The target was the methylated-DNA-protein-cysteine methyltransferase-like protein from Gammaproteobacteria, possibly one domain of it. Every pose and every outcome described here was computed by a structure prediction model; no binding was measured in an assay.

Target sequence: MDGGGARTPVTAKKFTDAARRREMLYAALAQVPAGKVVTYGQLAELAGLGRAARWVGTQLSNLPDDSRLPWHRVINQAGRLSVPEGSESWLEQCQRLRCEGVQVSNGRVSLPRYRWQP

Starting design, a minibinder of 94 residues: QKYKSLDEFFDEFKGSKSYKDFRKAFKKLKKLKKKPPKSEEEVKKFLEELGKELGFSDEEVEEVFEVFKKNGGSARIIRRLILIMFRIAYLRNQ

Modelled complex:
């Protein structure tokens, strides 16, 4: 008597804490409307992750180049883009924000004016 | 968007309604592929011409060129900047 069938791989693909937290982050990020920005800390709180701004920044830096998530709407608490100034990513973030009517000057965005307050 | 290279972008883009809007820009890009720029001056001139066709202001083109220079001025960087310029132009026309 043999088992007869191939088993589904036994490696558990259940949510790990990290995978669940990434899904919460992505869901919150997807809700940020065009023409508004959030800080990394604000996004962490909106996602229900508590004080996790650094972890959020790491996850966003790992997004694929062609991601459809609105990563460009996330800036630091000083109102600056966190990607390296003068990089291709910096240029793209500036331009995507400008396409949405957000004023970007010297890598700065006015948080009082543009920060999303849902 | 799944565009990881210029060729992948243009394969998808040619099938879209937006292709007609950027036909002159594609013409300039086609000329670049045949005769790649060999100096910073030729790159700047190309970016100015492309930017004009894509609706970029002179200031925006200068910003692109400064990013090109700041990041080593390589063929890899120019291809990525061209992709970014087309993506921005596409978003502006939505």
């Amino acid at each position: 008597m043999d088992g007869g069938g191939a088993r589904t791989p036994v490696t558990a693909k259940k949510f790990t804490d990290a995978a669940r937290r990434r899904e919460m982050l992505y869901a919150a990020l997807a809700q940020v409307p065009a023409g508004k920005v959030v800080t990394y800390g604000q996004l962490a709180e909106l996602a229900g992750l508590g004080r996790a701004a650094r972890w959020v920044g790491t996850q966003l830096s790992n997004l694929p180049d062609d991601s459809r998530l609105p990563w460009h709407r996330v800036i630091n608490q000083a109102g600056r883009l966190s990607v390296p100034e003068g990089s291709e990513s910096w240029l793209e973030q500036c331009q995507r924000l400008r396409c949405e009517g957000v004023q970007v000057s010297n890598g700065r965005v006015s948080l009082p004016r543009y920060r999303w307050q849902p | 968007q799944k565009y990881k290279s210029l060729d992948e972008f243009f394969d998808e883009f040619k099938g879209s309604k937006s292709y007609k809007d950027f036909r002159k820009a594609f013409k300039k890009l086609k000329k670049l592929k045949k005769k790649p720029p060999k100096s910073e001056e030729e790159v700047k001139k190309f970016l100015e011409e492309l930017g004009k066709e894509l609706g970029f202001s002179d200031e925006e083109v200068e910003e692109v060129f400064e990013v090109f220079k700041k990041n080593g001025g390589s063929a890899r960087i120019i291809r990525r900047l061209i992709l970014i310029m087309f993506r921005i132009a596409y978003l502006r026309n939505q």

In its predicted pose, the starting design laid its fourth and fifth helices against a target helix running from about Glu88 to Cys99 and the loop before it. From the binder's helix 4, Glu63 packed on target Leu91, hydrogen-bonded to Gln95 and formed a salt bridge with Arg98. Val64 and Val67 added nonpolar contacts around target Leu91, Lys70 rested on Gly86, and the side chain of Asn71 hydrogen-bonded to the backbone of Gly86. From helix 5, Arg80 and Arg87 formed salt bridges with target Glu88 and Glu92. Ile84, Ile88 and binder Leu91 supplied nonpolar surface between them, while binder Arg92 reached Gln95 and Cys99. This design was the first current lead.

The first variant carried phenylalanine in place of Ile84, a helix 5 residue that packed on target Glu88 and Glu92. It was less likely to bind, by the model, and the current lead was kept. Phe84 packed on target Leu91, Glu92 and Gln95, but the pose shifted and Ile88 lost its packing on Arg96. The larger aromatic ring probably fitted less well in the space that isoleucine had filled.

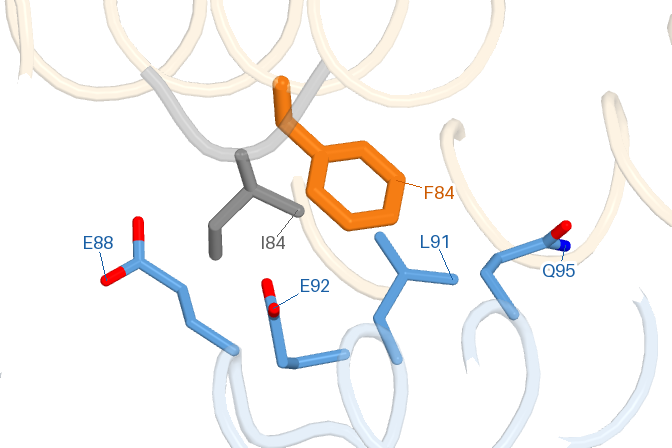
Phenylalanine in place of Ile84, with the old side chain gray, the new one orange and target residues Glu88, Leu91, Glu92 and Gln95 blue. Throughout, dashed lines are the polar contacts of just the one model drawn; a bond that most other predictions lack is treated as absent in the text.

The next variant had arginine in place of binder Leu91, near the end of helix 5, where the leucine packed on target Arg96. Predicted affinity was far lower, and the lead stood. The model no longer placed the binder with confidence. A likely reason is charge: the new arginine would have brought a second positive group towards Arg96.

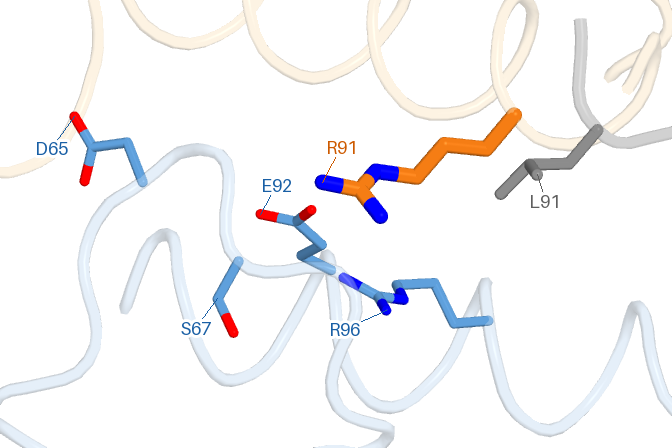
Arginine in place of binder Leu91, with target residues Asp65, Ser67, Glu92 and Arg96.

Two changes then came together: leucine in place of Gln1, a loop residue that only grazed target Asp66, and isoleucine in place of Arg87, which formed a salt bridge with target Glu92 while lying near the like-charged Arg96. The pair was computed to be strongly unfavorable and was not kept. No reliable pose emerged. Isoleucine cannot form the salt bridge, which may have contributed, but the pair does not show which change did the harm.

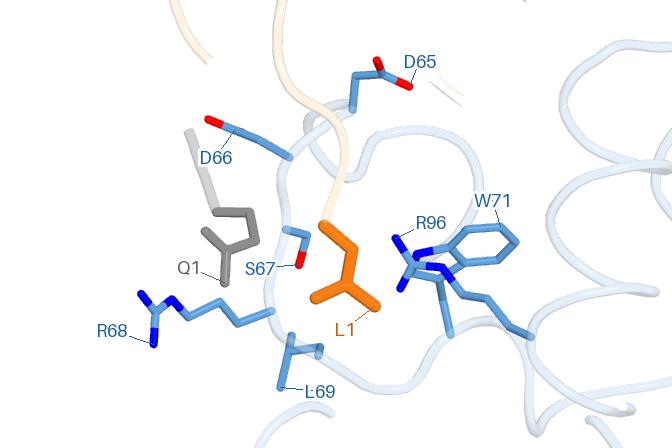
Leucine in place of Gln1, laid onto the earlier design's pose, with target residues including Asp65, Asp66, Arg68 and Arg96.

Another variant changed Arg87 alone, to leucine, removing the same salt bridge to target Glu92. By the model it was far less likely to bind, so Arg87 stayed. Confidence in the pose was lost here too. With no second change to share the blame, the result suggests that a positive charge was worth more at this position than nonpolar bulk.

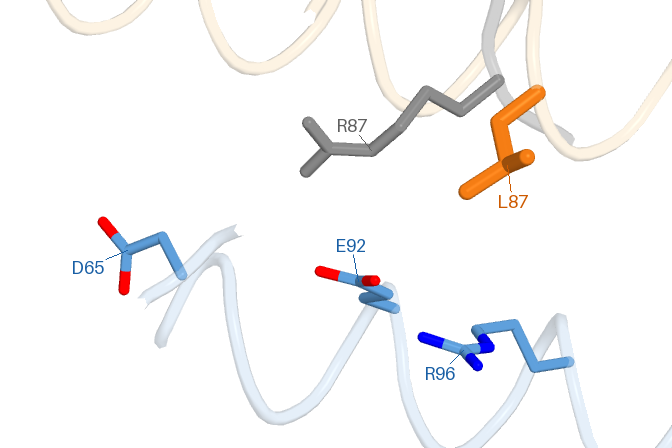
Leucine in place of Arg87, with target residues Asp65, Glu92 and Arg96.

On helix 4, isoleucine was tried in place of Val67, which packed on target Gly86, Glu88 and Leu91. Predicted affinity decreased, and valine was retained. Ile67 touched the same three target residues, so the list of contacts does not explain the loss; the extra bulk may have been slightly too much for a close-packed spot.

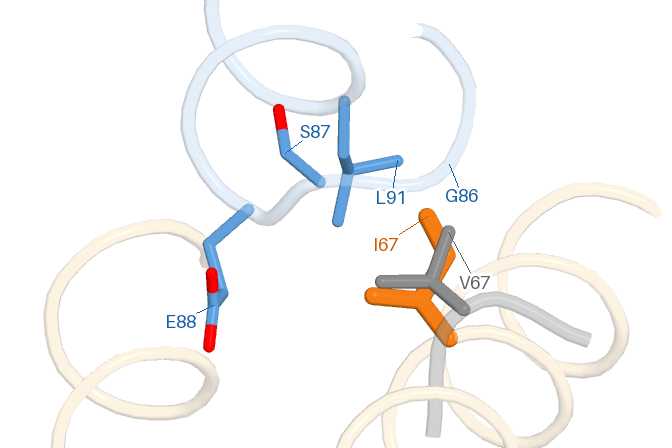
Isoleucine in place of Val67, with target residues Gly86, Ser87, Glu88 and Leu91.

Tryptophan in place of Glu63 was the next change. The glutamate had packed on target Leu91, hydrogen-bonded to Gln95 and paired with Arg98. The variant was computed to be highly unfavorable, leaving the lead unchanged, and the binder had no dependable placement. Tryptophan is large and uncharged, so it could not have replaced the salt bridge to Arg98, a plausible cause of the loss.

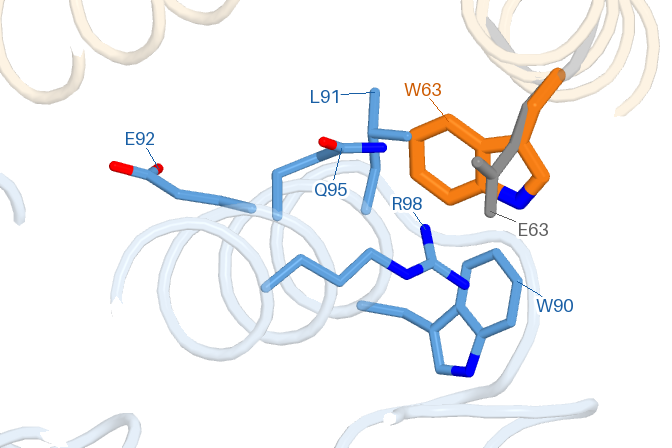
Tryptophan in place of Glu63, laid onto the earlier design's pose, with target residues Trp90, Leu91, Glu92, Gln95 and Arg98.

Tryptophan was also placed at position 81 of helix 5, where the binder's leucine made only slight contact with target Glu88 and Leu91. Predicted affinity was much lower, and Leu81 remained. The model gave no trustworthy pose, perhaps because so large a side chain could not be accommodated there.

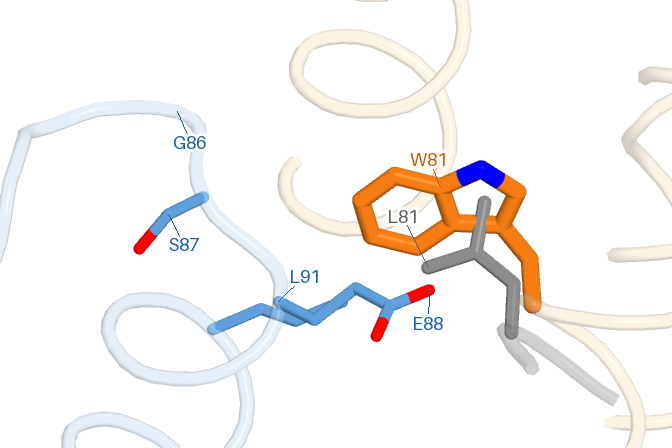
Tryptophan in place of Leu81, with target residues Gly86, Ser87, Glu88 and Leu91.

The following variant combined lysine in place of Arg76, which lay at the margin near target Glu88, with tyrosine in place of Ile84, which packed on Glu88 and Glu92. Together they were far less likely to bind, by the model, and neither was adopted. The pose was again uncertain. Tyrosine's added size and polarity may have suited position 84 poorly, though the lysine change cannot be excluded as a cause.

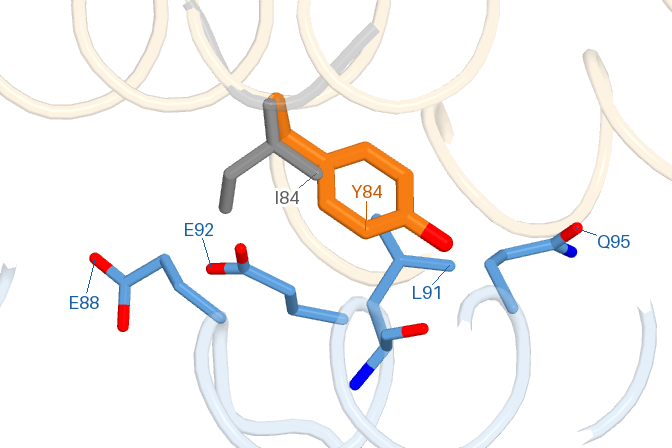
Tyrosine in place of Ile84, laid onto the earlier design's pose, with target residues Glu88, Leu91, Glu92 and Gln95.

Lysine in place of Arg76 appeared again, this time with methionine in place of Leu81; both original residues had only marginal contact with the target. The combination was computed to be very unfavorable, and the lead did not change. With no confident placement to examine, the contacts do not explain why, and the two effects cannot be separated.

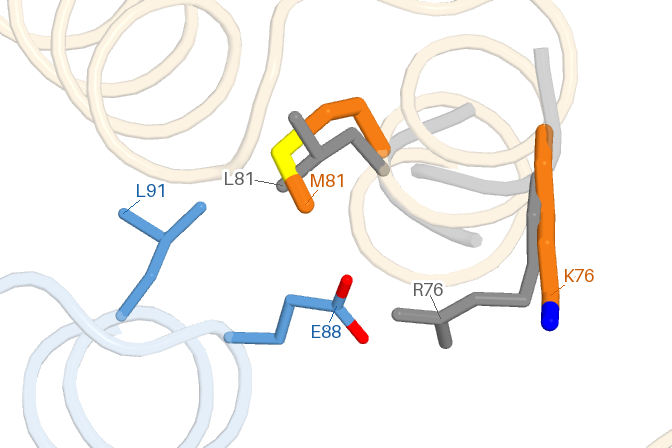
Methionine in place of Leu81 and lysine in place of Arg76, with target residues Glu88 and Leu91.

Next came threonine in place of Lys70, which rested on target Gly86, together with isoleucine in place of Arg87 and its salt bridge to Glu92. Predicted affinity fell sharply, so both original residues were kept. The placement was not reliable. Loss of the charge at position 87 is a reasonable suspect, but the share due to threonine is unknown.

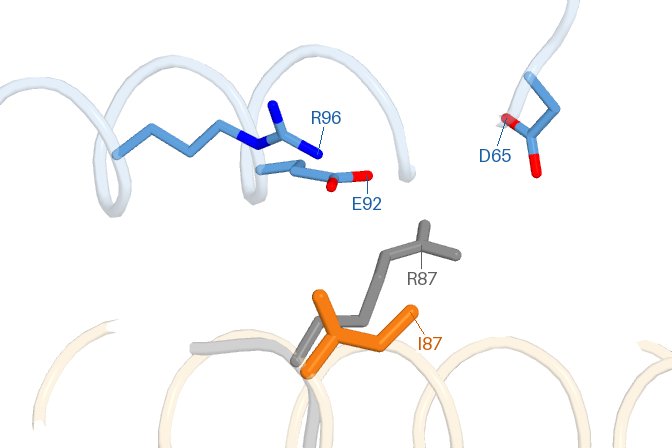
Isoleucine in place of Arg87, laid onto the earlier design's pose, with target residues Asp65, Glu92 and Arg96.

Histidine in place of Ile88 altered the middle of helix 5, where the isoleucine packed on target Gln95 and Arg96. This variant was far less likely to bind, by the model, and was set aside. The binder's position could not be predicted with confidence. Histidine is more polar than isoleucine and probably gave up useful nonpolar packing.

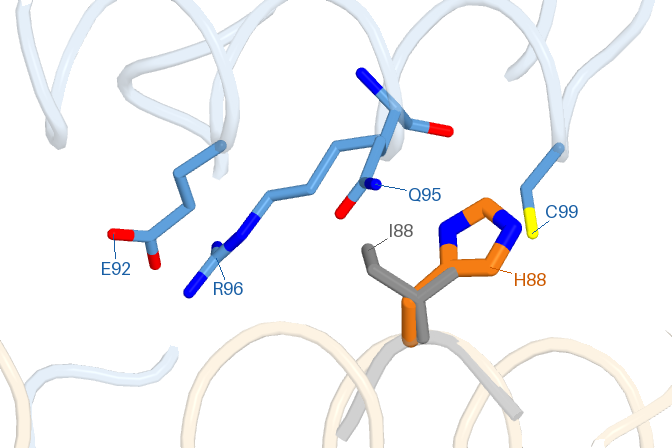
Histidine in place of Ile88, with target residues Glu92, Gln95, Arg96 and Cys99.

Attention then moved to serine in place of Glu60, a helix 4 residue that scarcely reached target Gln95. Predicted affinity was higher, and the variant became the current lead. Ser60 hydrogen-bonded to Gln95 through both its side chain and its backbone. Elsewhere, Lys4 gained a salt bridge with target Asp66, while binder Arg92 lost its hydrogen bond to Gln95 and Ile88 its packing on Arg96. The small, uncharged serine probably met the polar glutamine more comfortably.

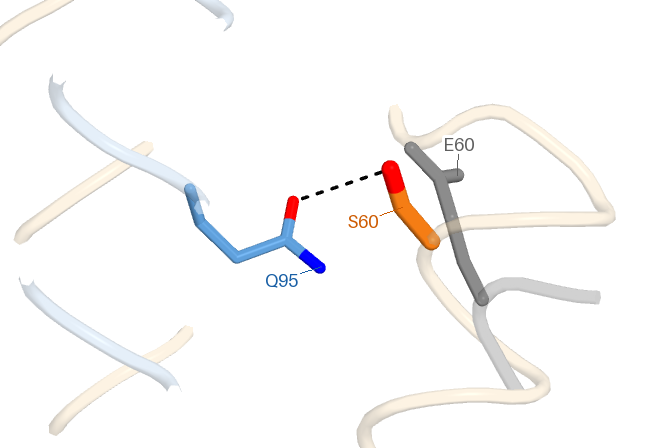
Serine in place of Glu60, with target residue Gln95.

With Ser60 in place, two changes were made in helix 2, away from the target: tyrosine in place of Phe26 and alanine in place of Leu29. Neither original residue had a steady target contact. The pair was computed to be favorable, and both changes were carried forward. Tyr26 and Ala29 still did not touch the target. Arg87 gained a salt bridge with target Asp65 and Ile88 again packed on Arg96, while Ser60 lost its backbone hydrogen bond. These shifts may have helped, but the benefit cannot be assigned to either change.

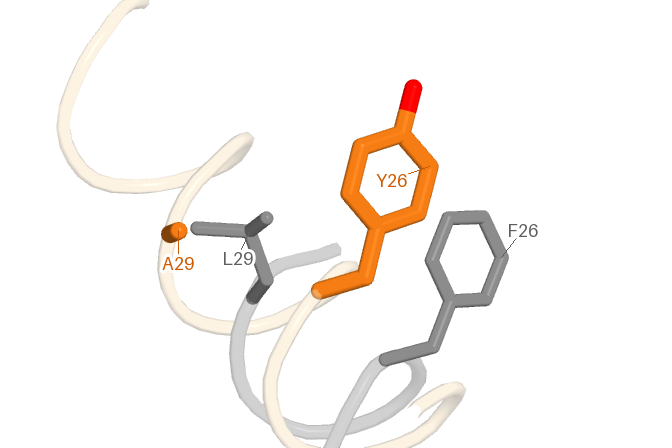
Tyrosine in place of Phe26 and alanine in place of Leu29, with no target residue close enough to be drawn.

In the new lead, Lys4 packed on target Asp66 and formed a salt bridge with it; the next variant put glutamate there. Predicted affinity was about the same, and lysine was kept. Glu4 made no steady contact, and the salt bridge between Arg87 and Asp65 disappeared as well. Like charges would be expected to keep Glu4 from Asp66, yet the near-equal result suggests that these contacts at the edge counted for little.

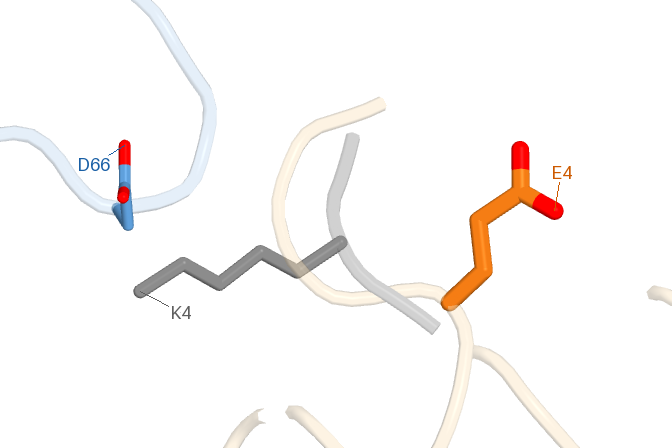
Glutamate in place of Lys4, with target residue Asp66.

Tyrosine in place of Phe56 was a change in a binder loop with no steady target contact. It made the design far less likely to bind, by the model, and Phe56 was retained. Confidence in the pose disappeared. Target contacts offer no explanation; the added hydroxyl may have disturbed the binder itself.

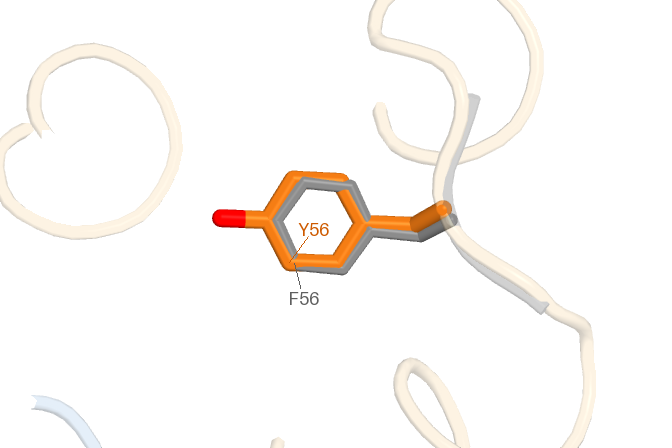
Tyrosine in place of Phe56, laid onto the earlier design's pose, with no target residue close enough to be drawn.

Position 84 was revisited with alanine in place of the isoleucine that packed on target Glu88 and Glu92. Predicted affinity was much lower, and Ile84 stayed. Here the contacts could still be read: Ala84 kept only Glu92, and Ile88 moved off Gln95 and Arg96 to pack on Glu92. Alanine was probably too small to fill the space.

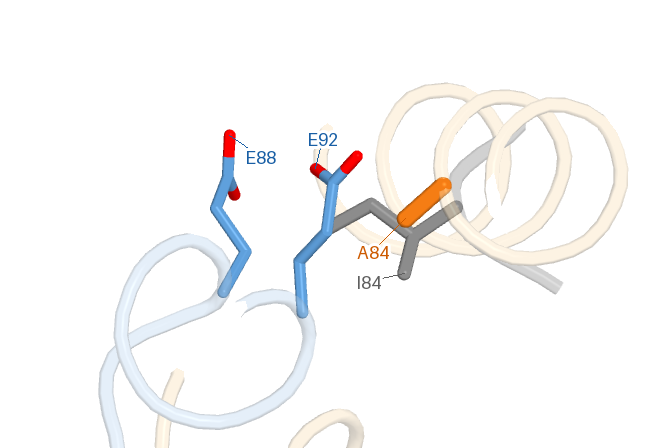
Alanine in place of Ile84, with target residues Glu88 and Glu92.

Another paired variant had glutamine in place of Arg80 and phenylalanine in place of Leu81. In the current lead, Arg80 lay at the edge of target Glu88, and Leu81 only skimmed Glu88 and target Leu91. The pair was computed to be strongly unfavorable and was rejected, with no reliable placement. Glutamine lacks the positive charge that suits Glu88, but the effect of phenylalanine could not be told apart from it.

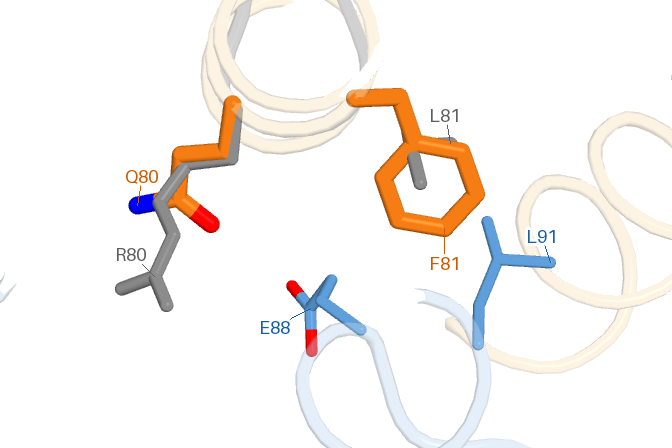
Glutamine in place of Arg80 and phenylalanine in place of Leu81, laid onto the earlier design's pose, with target residues Glu88 and Leu91.

Finally, lysine was placed at position 21 of helix 2, where the binder's aspartate had no steady target contact. Predicted affinity increased, and the change was kept. Lys21 did not touch the target either, but Glu12 gained a salt bridge with target Arg68. The link between the two is unclear; the reversal of charge may have acted indirectly.

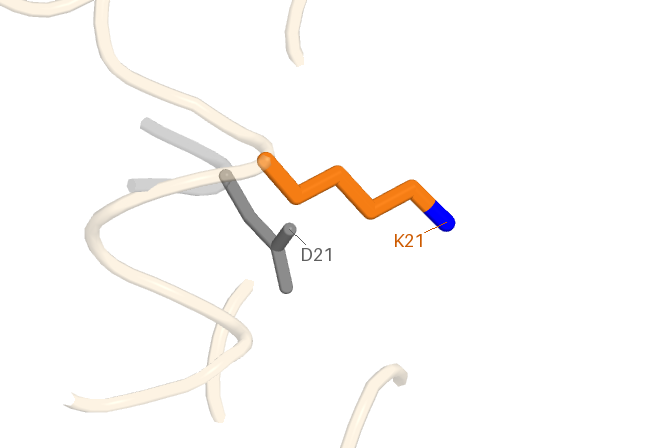
Lysine in place of Asp21, with no target residue close enough to be drawn.

The best design therefore combined Ser60, Tyr26, Ala29 and Lys21, and its predicted affinity was far higher than that of the starting design.

Final design: QKYKSLDEFFDEFKGSKSYKKFRKAYKKAKKLKKKPPKSEEEVKKFLEELGKELGFSDESVEEVFEVFKKNGGSARIIRRLILIMFRIAYLRNQ

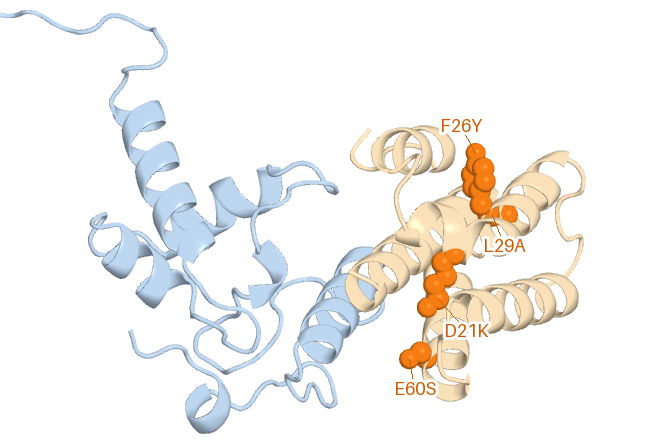
The whole final complex, with the target pale blue, the binder pale orange and the side chains that differ from the start shown as orange spheres.

Taken together, the predictions favored a binder that set two helices against the target's Glu88 to Cys99 helix and matched its alternating charged and nonpolar features. On helix 4, they favored glutamate at position 63, facing Leu91, Gln95 and Arg98, and valine rather than isoleucine at 67. A small polar serine was preferred to glutamate at 60, beside Gln95. On helix 5, isoleucine was favored at 84: phenylalanine and alanine each did worse alone, and tyrosine did worse alongside another change. Position 87 called for arginine, near Glu92; leucine failed alone, and isoleucine failed in both pairs that contained it. Nonpolar residues were favored at 88 and 91, where histidine and arginine, respectively, were strongly disfavored. Leucine was the safest choice at 81, although only tryptophan was tested there by itself. The contact made by Lys4 with Asp66 appeared dispensable. Away from the interface, lysine at 21 was favored, as was the pair of tyrosine at 26 and alanine at 29, while Phe56 was best left alone. What the predictions advised against was oversized aromatics in the packed helix 4 and helix 5 positions, loss of the charges facing Glu92 and Arg98, and new positive charge beside Arg96.